Designing a minibinder against a bacterial CinA C-terminal domain-containing protein

Target sequence: MSLAEKAYAAFLNAGKTLATAESCTGGLLSSALTKLPGVSDIYLGGVVAYSNLAKERLLGVSPDTIKEKGAVSEEVAAQLATGVREKLSADVGVGITGIAGPSGGTDEKPVGLVYAGFTDGKQHIVREYRFEGTREEIRQATVDAVLTELAQLAKG

Starting binder sequence: RLETRSKKSIYEQDGKYYVAFDISEYDVDTDEERPIGRYTFIFDDKEEWEIFLDFLDEQLNGDGGFDEDSLSFEDLREIASRFPEYYKKLQQ

Folding the sequences together gives this model.
Amino acid sequence: MSLAEKAYAAFLNAGKTLATAESCTGGLLSSALTKLPGVSDIYLGGVVAYSNLAKERLLGVSPDTIKEKGAVSEEVAAQLATGVREKLSADVGVGITGIAGPSGGTDEKPVGLVYAGFTDGKQHIVREYRFEGTREEIRQATVDAVLTELAQLAKG
Amino acid sequence: RLETRSKKSIYEQDGKYYVAFDISEYDVDTDEERPIGRYTFIFDDKEEWEIFLDFLDEQLNGDGGFDEDSLSFEDLREIASRFPEYYKKLQQ
């Protein structure tokens, strides 16, 4: 089974719904899920919150958090997950923000740094990834890693 | 030779409660350590956080079978997946 199929099966078995917020992945996570016939049983939809303004306006990310921590941060990833979960009334929300490159990195926040926030409204988890590779490889690695995490978290 | 190392941090910040694990690779031959990522549990409710800390102690120092100094991301996902059932039993 593909990673998307495993996540779908886990959510279906758990009776849980999912909403996604994507920045650097640009809709690739939503695309991987929506390739599956029947995924609408558990997948409510997603938001591509590519700009800081989109994060603020669409998903309620705090402008102060973006100013203080940056858009690529643990805190923004957590707020993206919470925001999309609330907006779509899902059981689980996931929020992705990161630096796919080839430019945009610093010594402190290098190309390949990605945060994914996950929440079911009670438990909140943020996973920091440090991927290497091209822009396309980093974006795909992010989707694969998030699908892996979702499959496990749905079981809990 | 590379070894997985993990470091647990427990703290409060901006009205939220955290348990975070920093994961690194340690090169025994060169004595160099490279960060590979982080796995953070965040709670809005102090009581849930305290319950999670008790749960975590059972996983790391009790019968859970995990070594707190060498946790992998797979270990942390497993720990995360066990907590909802633990919490549910306490509320019965």
């Amino acid at each position: 089974m593909s990673l998307a199929e495993k996540a779908y099966a886990a959510f279906l078995n758990a009776g849980k719904t999912l909403a996604t917020a994507e920045s650097c992945t640009g809709g690739l996570l939503s695309s991987a899920l929506t390739k599956l016939p029947g995924v609408s049983d558990i997948y409510l939809g997603g938001v591509v919150a590519y700009s800081n303004l989109a994060k603020e306006r669409l998903l309620g990310v705090s402008p102060d958090t973006i100013k203080e921590k940056g858009a690529v941060s643990e805190e923004v990833a957590a707020q993206l997950a919470t925001g999309v979960r609330e907006k779509l009334s899902a059981d689980v929300g996931v929020g992705i923000t990161g630096i796919a490159g080839p430019s945009g990195g610093t010594d402190e926040k290098p190309v390949g740094l990605v945060y994914a926030g996950f929440t079911d409204g009670k438990q909140h988890i943020v996973r920091e990834y440090r991927f290497e590779g091209t822009r396309e490889e980093i974006r795909q690695a992010t989707v694969d890693a998030v699908l892996t995490e979702l499959a496990q978290l749905a079981k809990g | 030779r590379l070894e997985t190392r993990s470091k647990k941090s427990i703290y409060e910040q901006d009205g939220k409660y955290y348990v975070a694990f920093d994961i690194s690779e340690y090169d025994v031959d060169t004595d160099e350590e490279r960060p590979i990522g982080r796995y953070t549990f965040i709670f809005d409710d102090k009581e849930e956080w305290e319950i999670f800390l008790d749960f975590l102690d059972e996983q790391l120092n009790g019968d859970g079978g995990f070594d707190e100094d060498s946790l992998s991301f797979e270990d942390l996902r497993e720990i995360a997946s066990r907590f909802p059932e633990y919490y549910k039993k306490l509320q019965q």

None of these binders has been made or tested, so every structure and binding effect described here is a prediction.

What happens when the starting binder takes Y39F in its third strand and Q91V in its second helix? Predicted binding is weaker. F39 still rests against the target's I125 and R127, but lacks the hydroxyl that hydrogen-bonded to target E149. Binder E78 and S81 also lose their hydrogen bonds to target Q152. Position 91 makes no lasting contact either way, so the missing hydroxyl is the likelier cause. The starting design remains the template, the sequence on which the next variant is built.

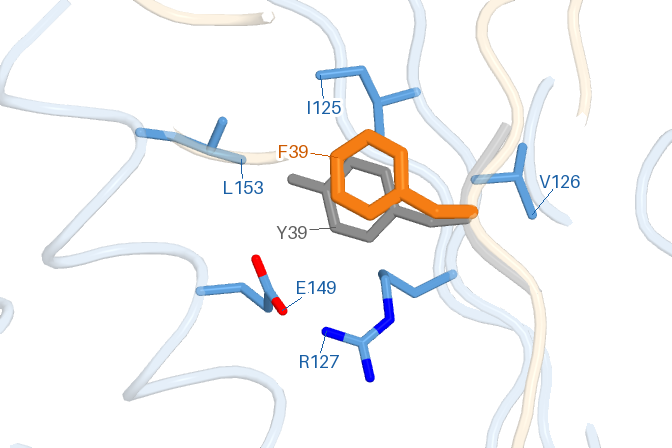
Y39F is shown with target I125, R127 and E149, with the old side chain in gray, the new one in orange and target residues in blue. Here and below, any dashes link polar atoms that lie close in one sampled model; the text follows the consensus of the predictions, so the two can differ.

How does the binder respond to I36T in the third strand and D67S in a loop? The pair is predicted to improve binding. Threonine, like isoleucine before it, only grazes the target's E128 and R130, and position 67 has no stable contact with the target. The contacts do not explain the gain. Both mutations enter the template.

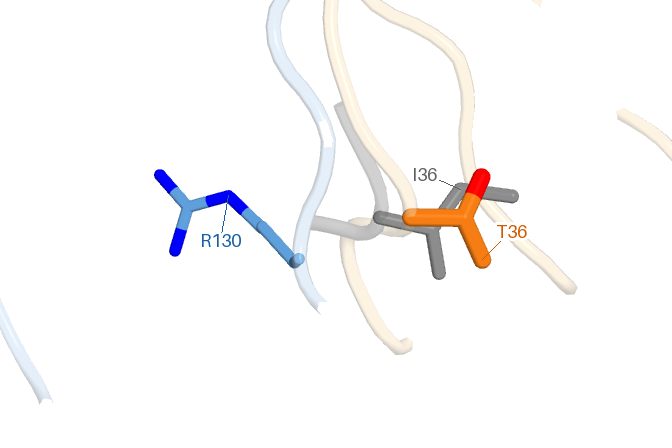
I36T is shown with target R130.

What about E48R in the first helix with P84S in the second? This variant is expected to enhance affinity. E48 only brushed target K122, whereas R48 lies against it. Both side chains are positive, so the arginine's reach probably matters more than its charge. S84 contacts target G156 more lightly than proline did, though removing proline may relax the helix. Neither mutation can be credited alone, and both are carried forward.

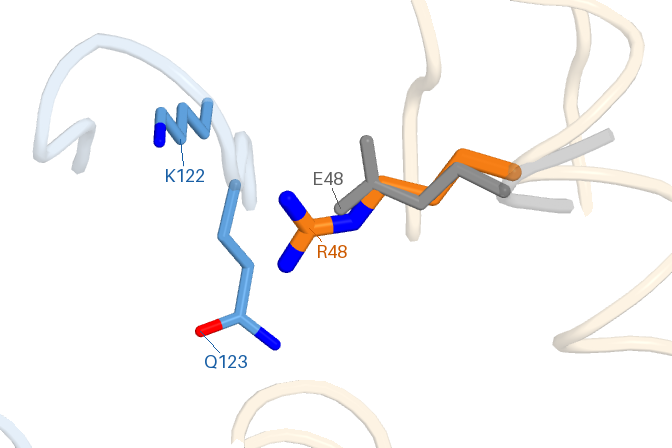
E48R is shown with target K122 and Q123.

Does anything change with Y39L and T40I, neighbors in the third strand? Predicted binding is much weaker. L39 keeps the contacts with target I125 and R127, but offers a smaller surface and no hydroxyl. I40 preserves the backbone hydrogen bond to target V126, yet sets a nonpolar side chain against target E74, where threonine donated a hydrogen bond. Either change could contribute, and the template keeps Y39 and T40.

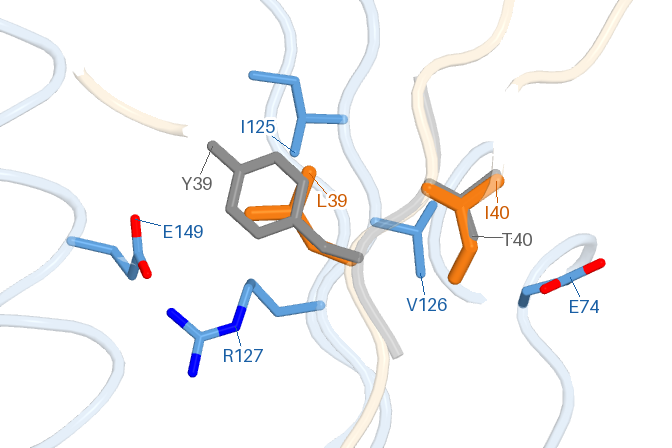
T40I and Y39L are shown with target E74, I125, V126, R127 and E149.

How do Y18N in the second strand and P35L in the third fare? They are predicted to impair binding severely. L35 makes fuller contact with target R130 than proline did, while N18 gives up the tyrosine's light touch on target E74 and E75. Binder Y11 also loses a hydrogen bond to target E74. These modest changes hardly account for so large a drop, and the original residues may help shape the binder's own sheet. Neither mutation is kept.

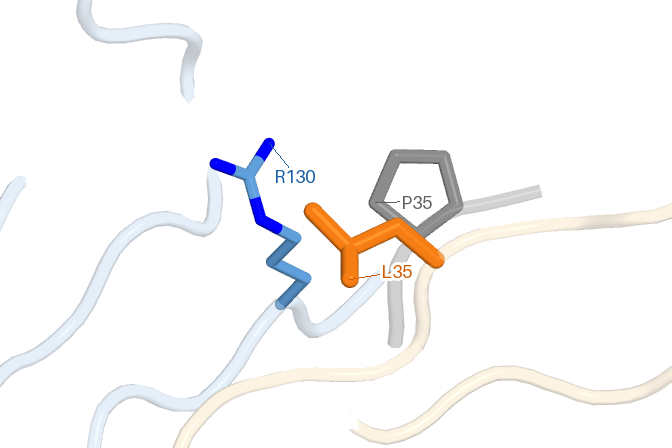
P35L is shown with target R130.

What follows from S81V and E85K, a turn apart in the second helix? Predicted binding is stronger. Neither old residue held a contact in the template. Now V81 nestles against the target's L153, K155 and G156, and K85 also reaches G156, the last residue of the target chain. Valine plausibly suits the nonpolar surface around the leucine, and lysine may suit the negative chain end better than glutamate. Binder S84 settles against target G156 too. This variant becomes the template.

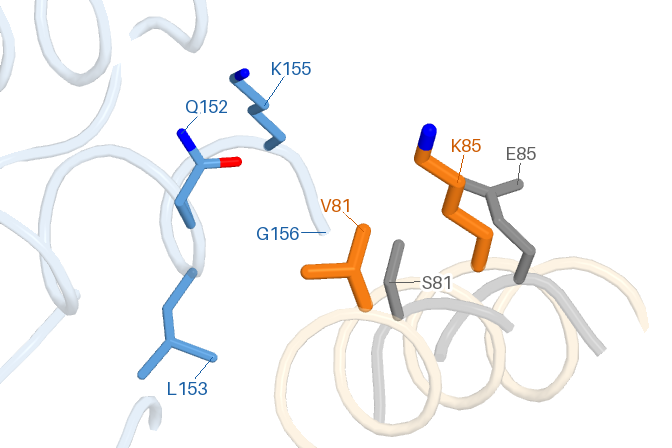
S81V and E85K are shown with target Q152, L153, K155 and G156.

What is the effect of two aromatic residues, T40Y in the third strand and R48W in the first helix? Expected affinity is essentially unchanged. Y40 lies against target E74 and V126 without threonine's side-chain hydrogen bond, and binder R38 loses its salt bridge to target E74. W48 stays against target K122 but lacks the bond arginine made to its backbone, while binder Y87 gains contacts with target D120 and K122. New packing may offset the lost polar contacts, so T40's bond to target E74 seems replaceable. The template stays as it is.

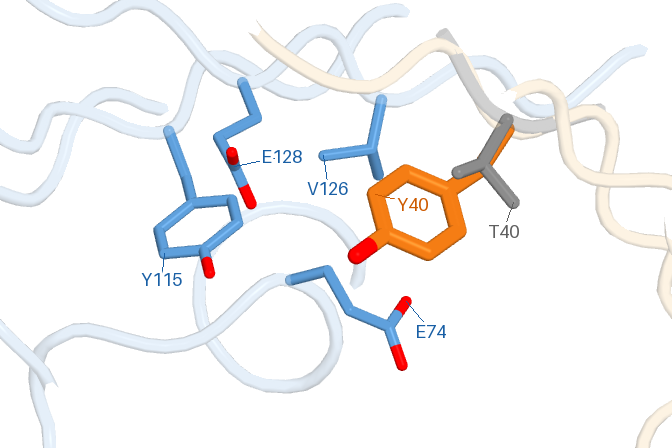
T40Y is shown with target E74, Y115, V126 and E128.

What if Y39L is paired with K85R in the second helix? The combination is expected to reduce affinity. L39 still meets target I125 and R127 but cannot make the tyrosine's hydrogen bond to target E149. R85 trades lysine's contact with target G156 for a bond to the backbone of target K155, and binder V81 slips off target L153. Every replacement of Y39 so far accompanies a predicted loss, which suggests the tyrosine matters, although it never changes alone. Both mutations are dropped.

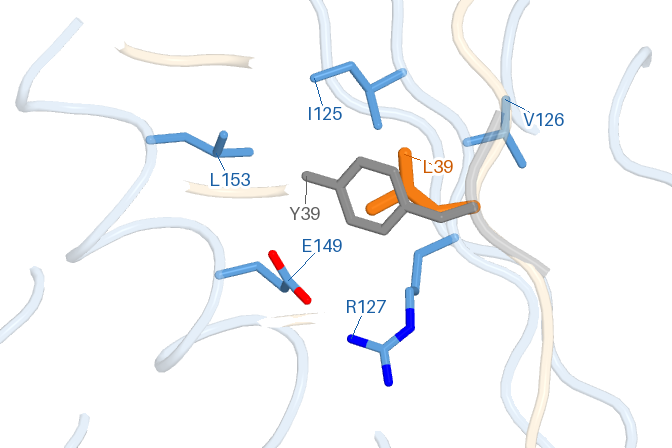
Y39L is shown with target I125, V126, R127, E149 and L153.

Where do Y11F in the first strand and D44K, in the loop after the third, lead? Predicted binding is far weaker, and the binder sits differently on the target. K44 loses the aspartate's hydrogen bond to target H124, and F11 loses a faint contact with target E74. The bonds from binder Q13 to target E75 and from binder R48 to target K122 disappear as well. A long, positive lysine is probably a poor substitute for a short hydrogen-bond acceptor beside the histidine. The template is unchanged.

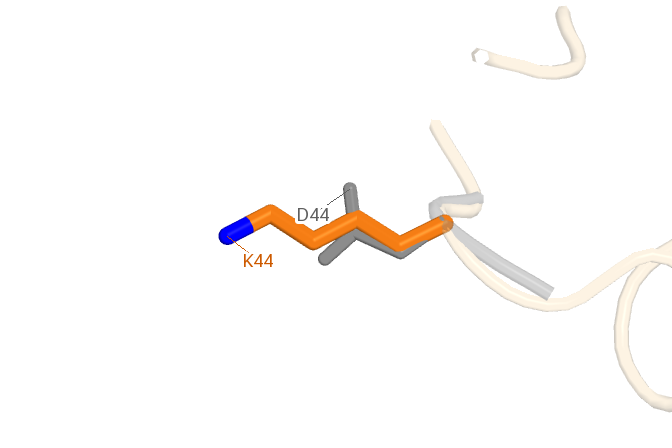
D44K is shown with the old binder laid onto the new pose, with no target residue near enough to be drawn.

How does D44N in that loop behave alongside R77E in the second helix? This pair is predicted to impair binding. N44 retains the hydrogen bond to target H124. Binder position 77 sits between opposite target charges: arginine forms a salt bridge with E149 while lying near the positive R127, and glutamate does the reverse. Pairing with target E149 appears to be the better arrangement, though D44's lost charge or binder V81's lost contact with target L153 may also count. D44 and R77 stay.

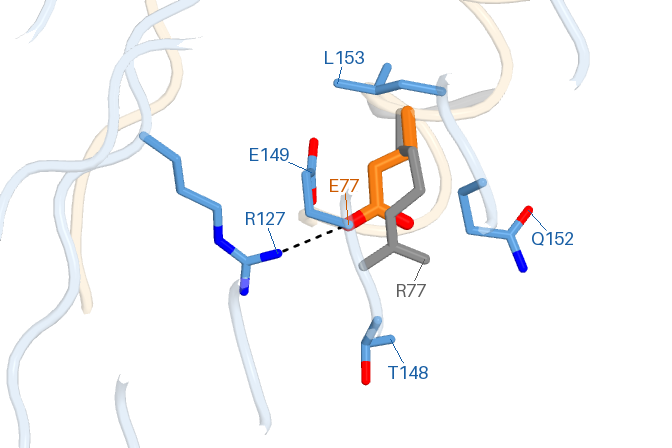
R77E is shown with target R127, E149 and Q152.

What comes of R38M in the third strand with A80L in the second helix? Expected affinity falls sharply. M38 keeps the backbone pairing with target E128 but cannot form a salt bridge with target E74. L80 reaches target I125 and L153, yet alanine's backbone bond to target Q123 is gone, and binder V81 loses target L153 and K155. Since the salt bridge also vanished in the T40Y and R48W variant without a net cost, crowding by the leucine may be a substantial part of the problem. Neither is adopted.

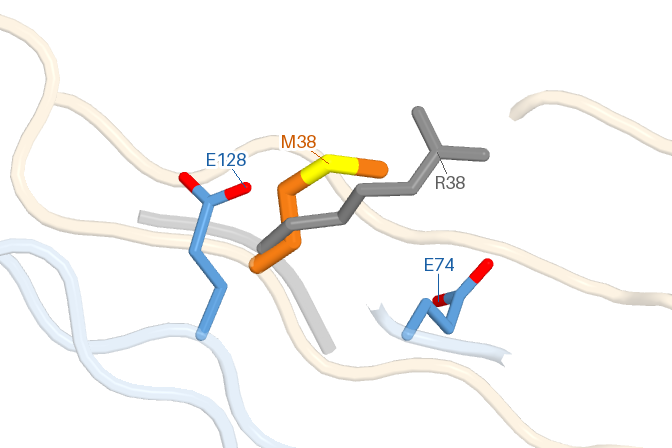
R38M is shown with target E74 and E128.

How do F41Q in the third strand and Q91W in the second helix compare with the template? They are predicted to impair binding greatly. Q41 still touches target I125 and adds a hydrogen bond to target Q123, but a polar amide is probably a poorer partner for isoleucine than a phenyl ring. W91 loses the bond that Q91 makes to target K122 in this template, and binder Y39 loses its bond to target E149. The variant is set aside.

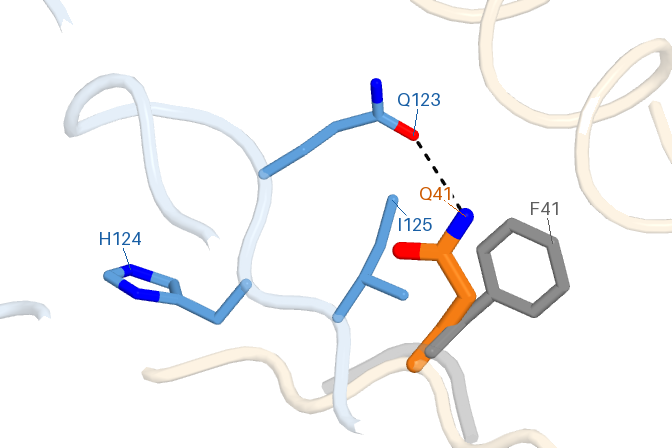
F41Q is shown with target Q123, H124 and I125.

What does Q13Y in the first strand do together with V81E in the second helix? Predicted binding stays about level. Q13 hydrogen-bonded to target E75, whereas Y13 bonds to target E68 and spreads across E68, K69 and E75. Meanwhile E81 gives up the valine's hold on target L153, K155 and G156. A gain at one site may be canceling a loss at the other, but neither is tested separately. The template keeps Q13 and V81.

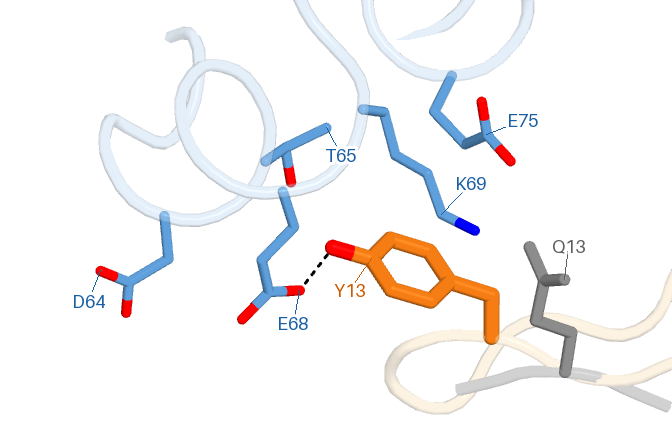
Q13Y is shown with target E68, K69 and E75.

Is there a difference with F41M in the third strand and S84T in the second helix? The variant is expected to reduce affinity. M41 only skims target I125, suggesting that a flexible nonpolar chain does not fill the ring's place. T84 hydrogen-bonds to target Q123 instead of the backbone of target G156, and binder A80 loses its own backbone bond to target Q123. Neither mutation is carried forward.

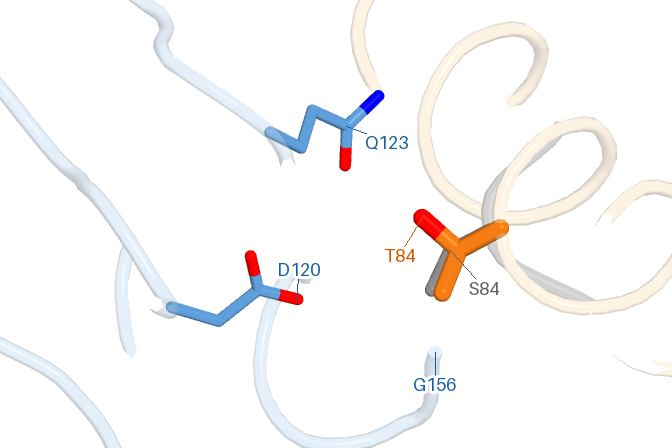
S84T is shown with target D120, Q123 and G156.

What happens with F73Q and F83I, both in the second helix? Predicted binding weakens. Q73 stays against target R127 and adds a hydrogen bond, but gives up an aromatic ring, which can interact favorably with arginine's positive charge. Position 83 only brushes target Q123 before and after, so any effect there may come through the binder's own packing. The template retains both phenylalanines.

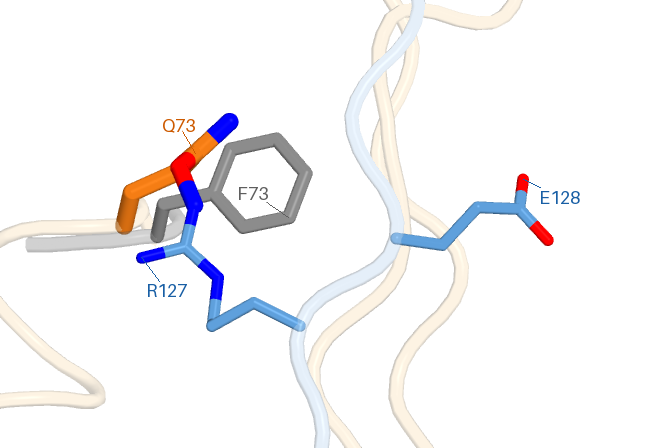
F73Q is shown with target R127 and E128.

And how do Y11T in the first strand and S84G in the second helix turn out? They are predicted to impair binding. T11 loses the tyrosine's light contact with target E74, and binder Q13 loses its bond to target E75. G84 has no hydroxyl to bond to the backbone of target G156, and binder K88 loses its bond there too. Glycine may also loosen the helix. The template stands.

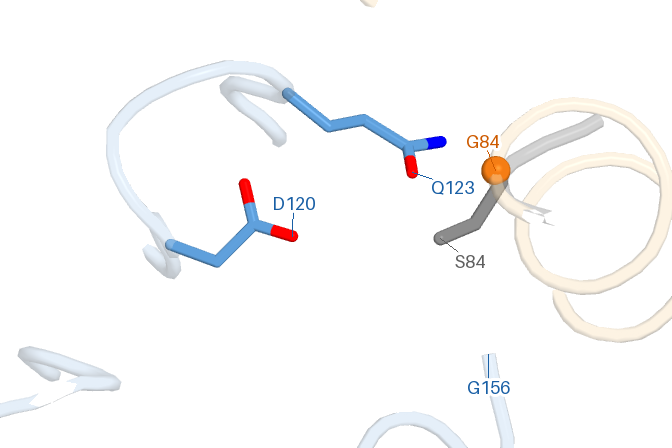
S84G is shown with target D120, Q123 and G156.

The best design overall carries I36T, E48R, D67S, S81V, P84S and E85K. Its predicted binding is much stronger than that of the starting binder, and its interface is modeled with confidence.

Final binder sequence: RLETRSKKSIYEQDGKYYVAFDISEYDVDTDEERPTGRYTFIFDDKERWEIFLDFLDEQLNGDGGFSEDSLSFEDLREIAVRFSKYYKKLQQ

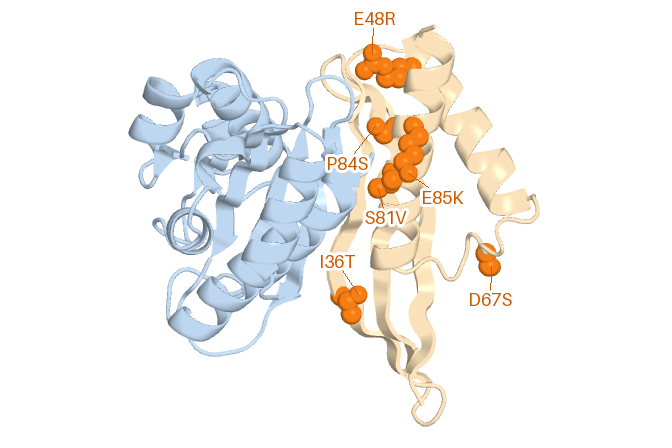
The whole final complex is shown with the target in pale blue, the binder in pale orange and the side chains that differ from the start as orange spheres.

The predictions favor a binder that extends the target's sheet, with the backbones of binder positions 38, 40 and 42 bonded to target E128, V126 and H124. Along this strand they favor tyrosine at 39 to cover target I125 and R127 and reach E149, and phenylalanine at 41 against target I125. R38 and T40 engage target E74, though tyrosine at 40 appears tolerated. Just beyond the strand, aspartate at 44 suits target H124, and arginine at 48 lies along target K122.

On the binder's second helix, the predictions favor an aromatic residue at 73 against target R127, a positive one at 77 for target E149, and a small one at 80. Valine at 81, serine at 84 and lysine at 85 together hold the end of the target chain, from L153 to G156.

They disfavor replacing the binder's Y39, F41 or F73, reversing the charge at 44 or 77, enlarging A80, or altering lightly contacting residues such as Y11, Y18 and P35. An added hydrogen bond or nonpolar contact does not by itself promise a gain. Because the mutations come in pairs, each single-position preference remains an inference.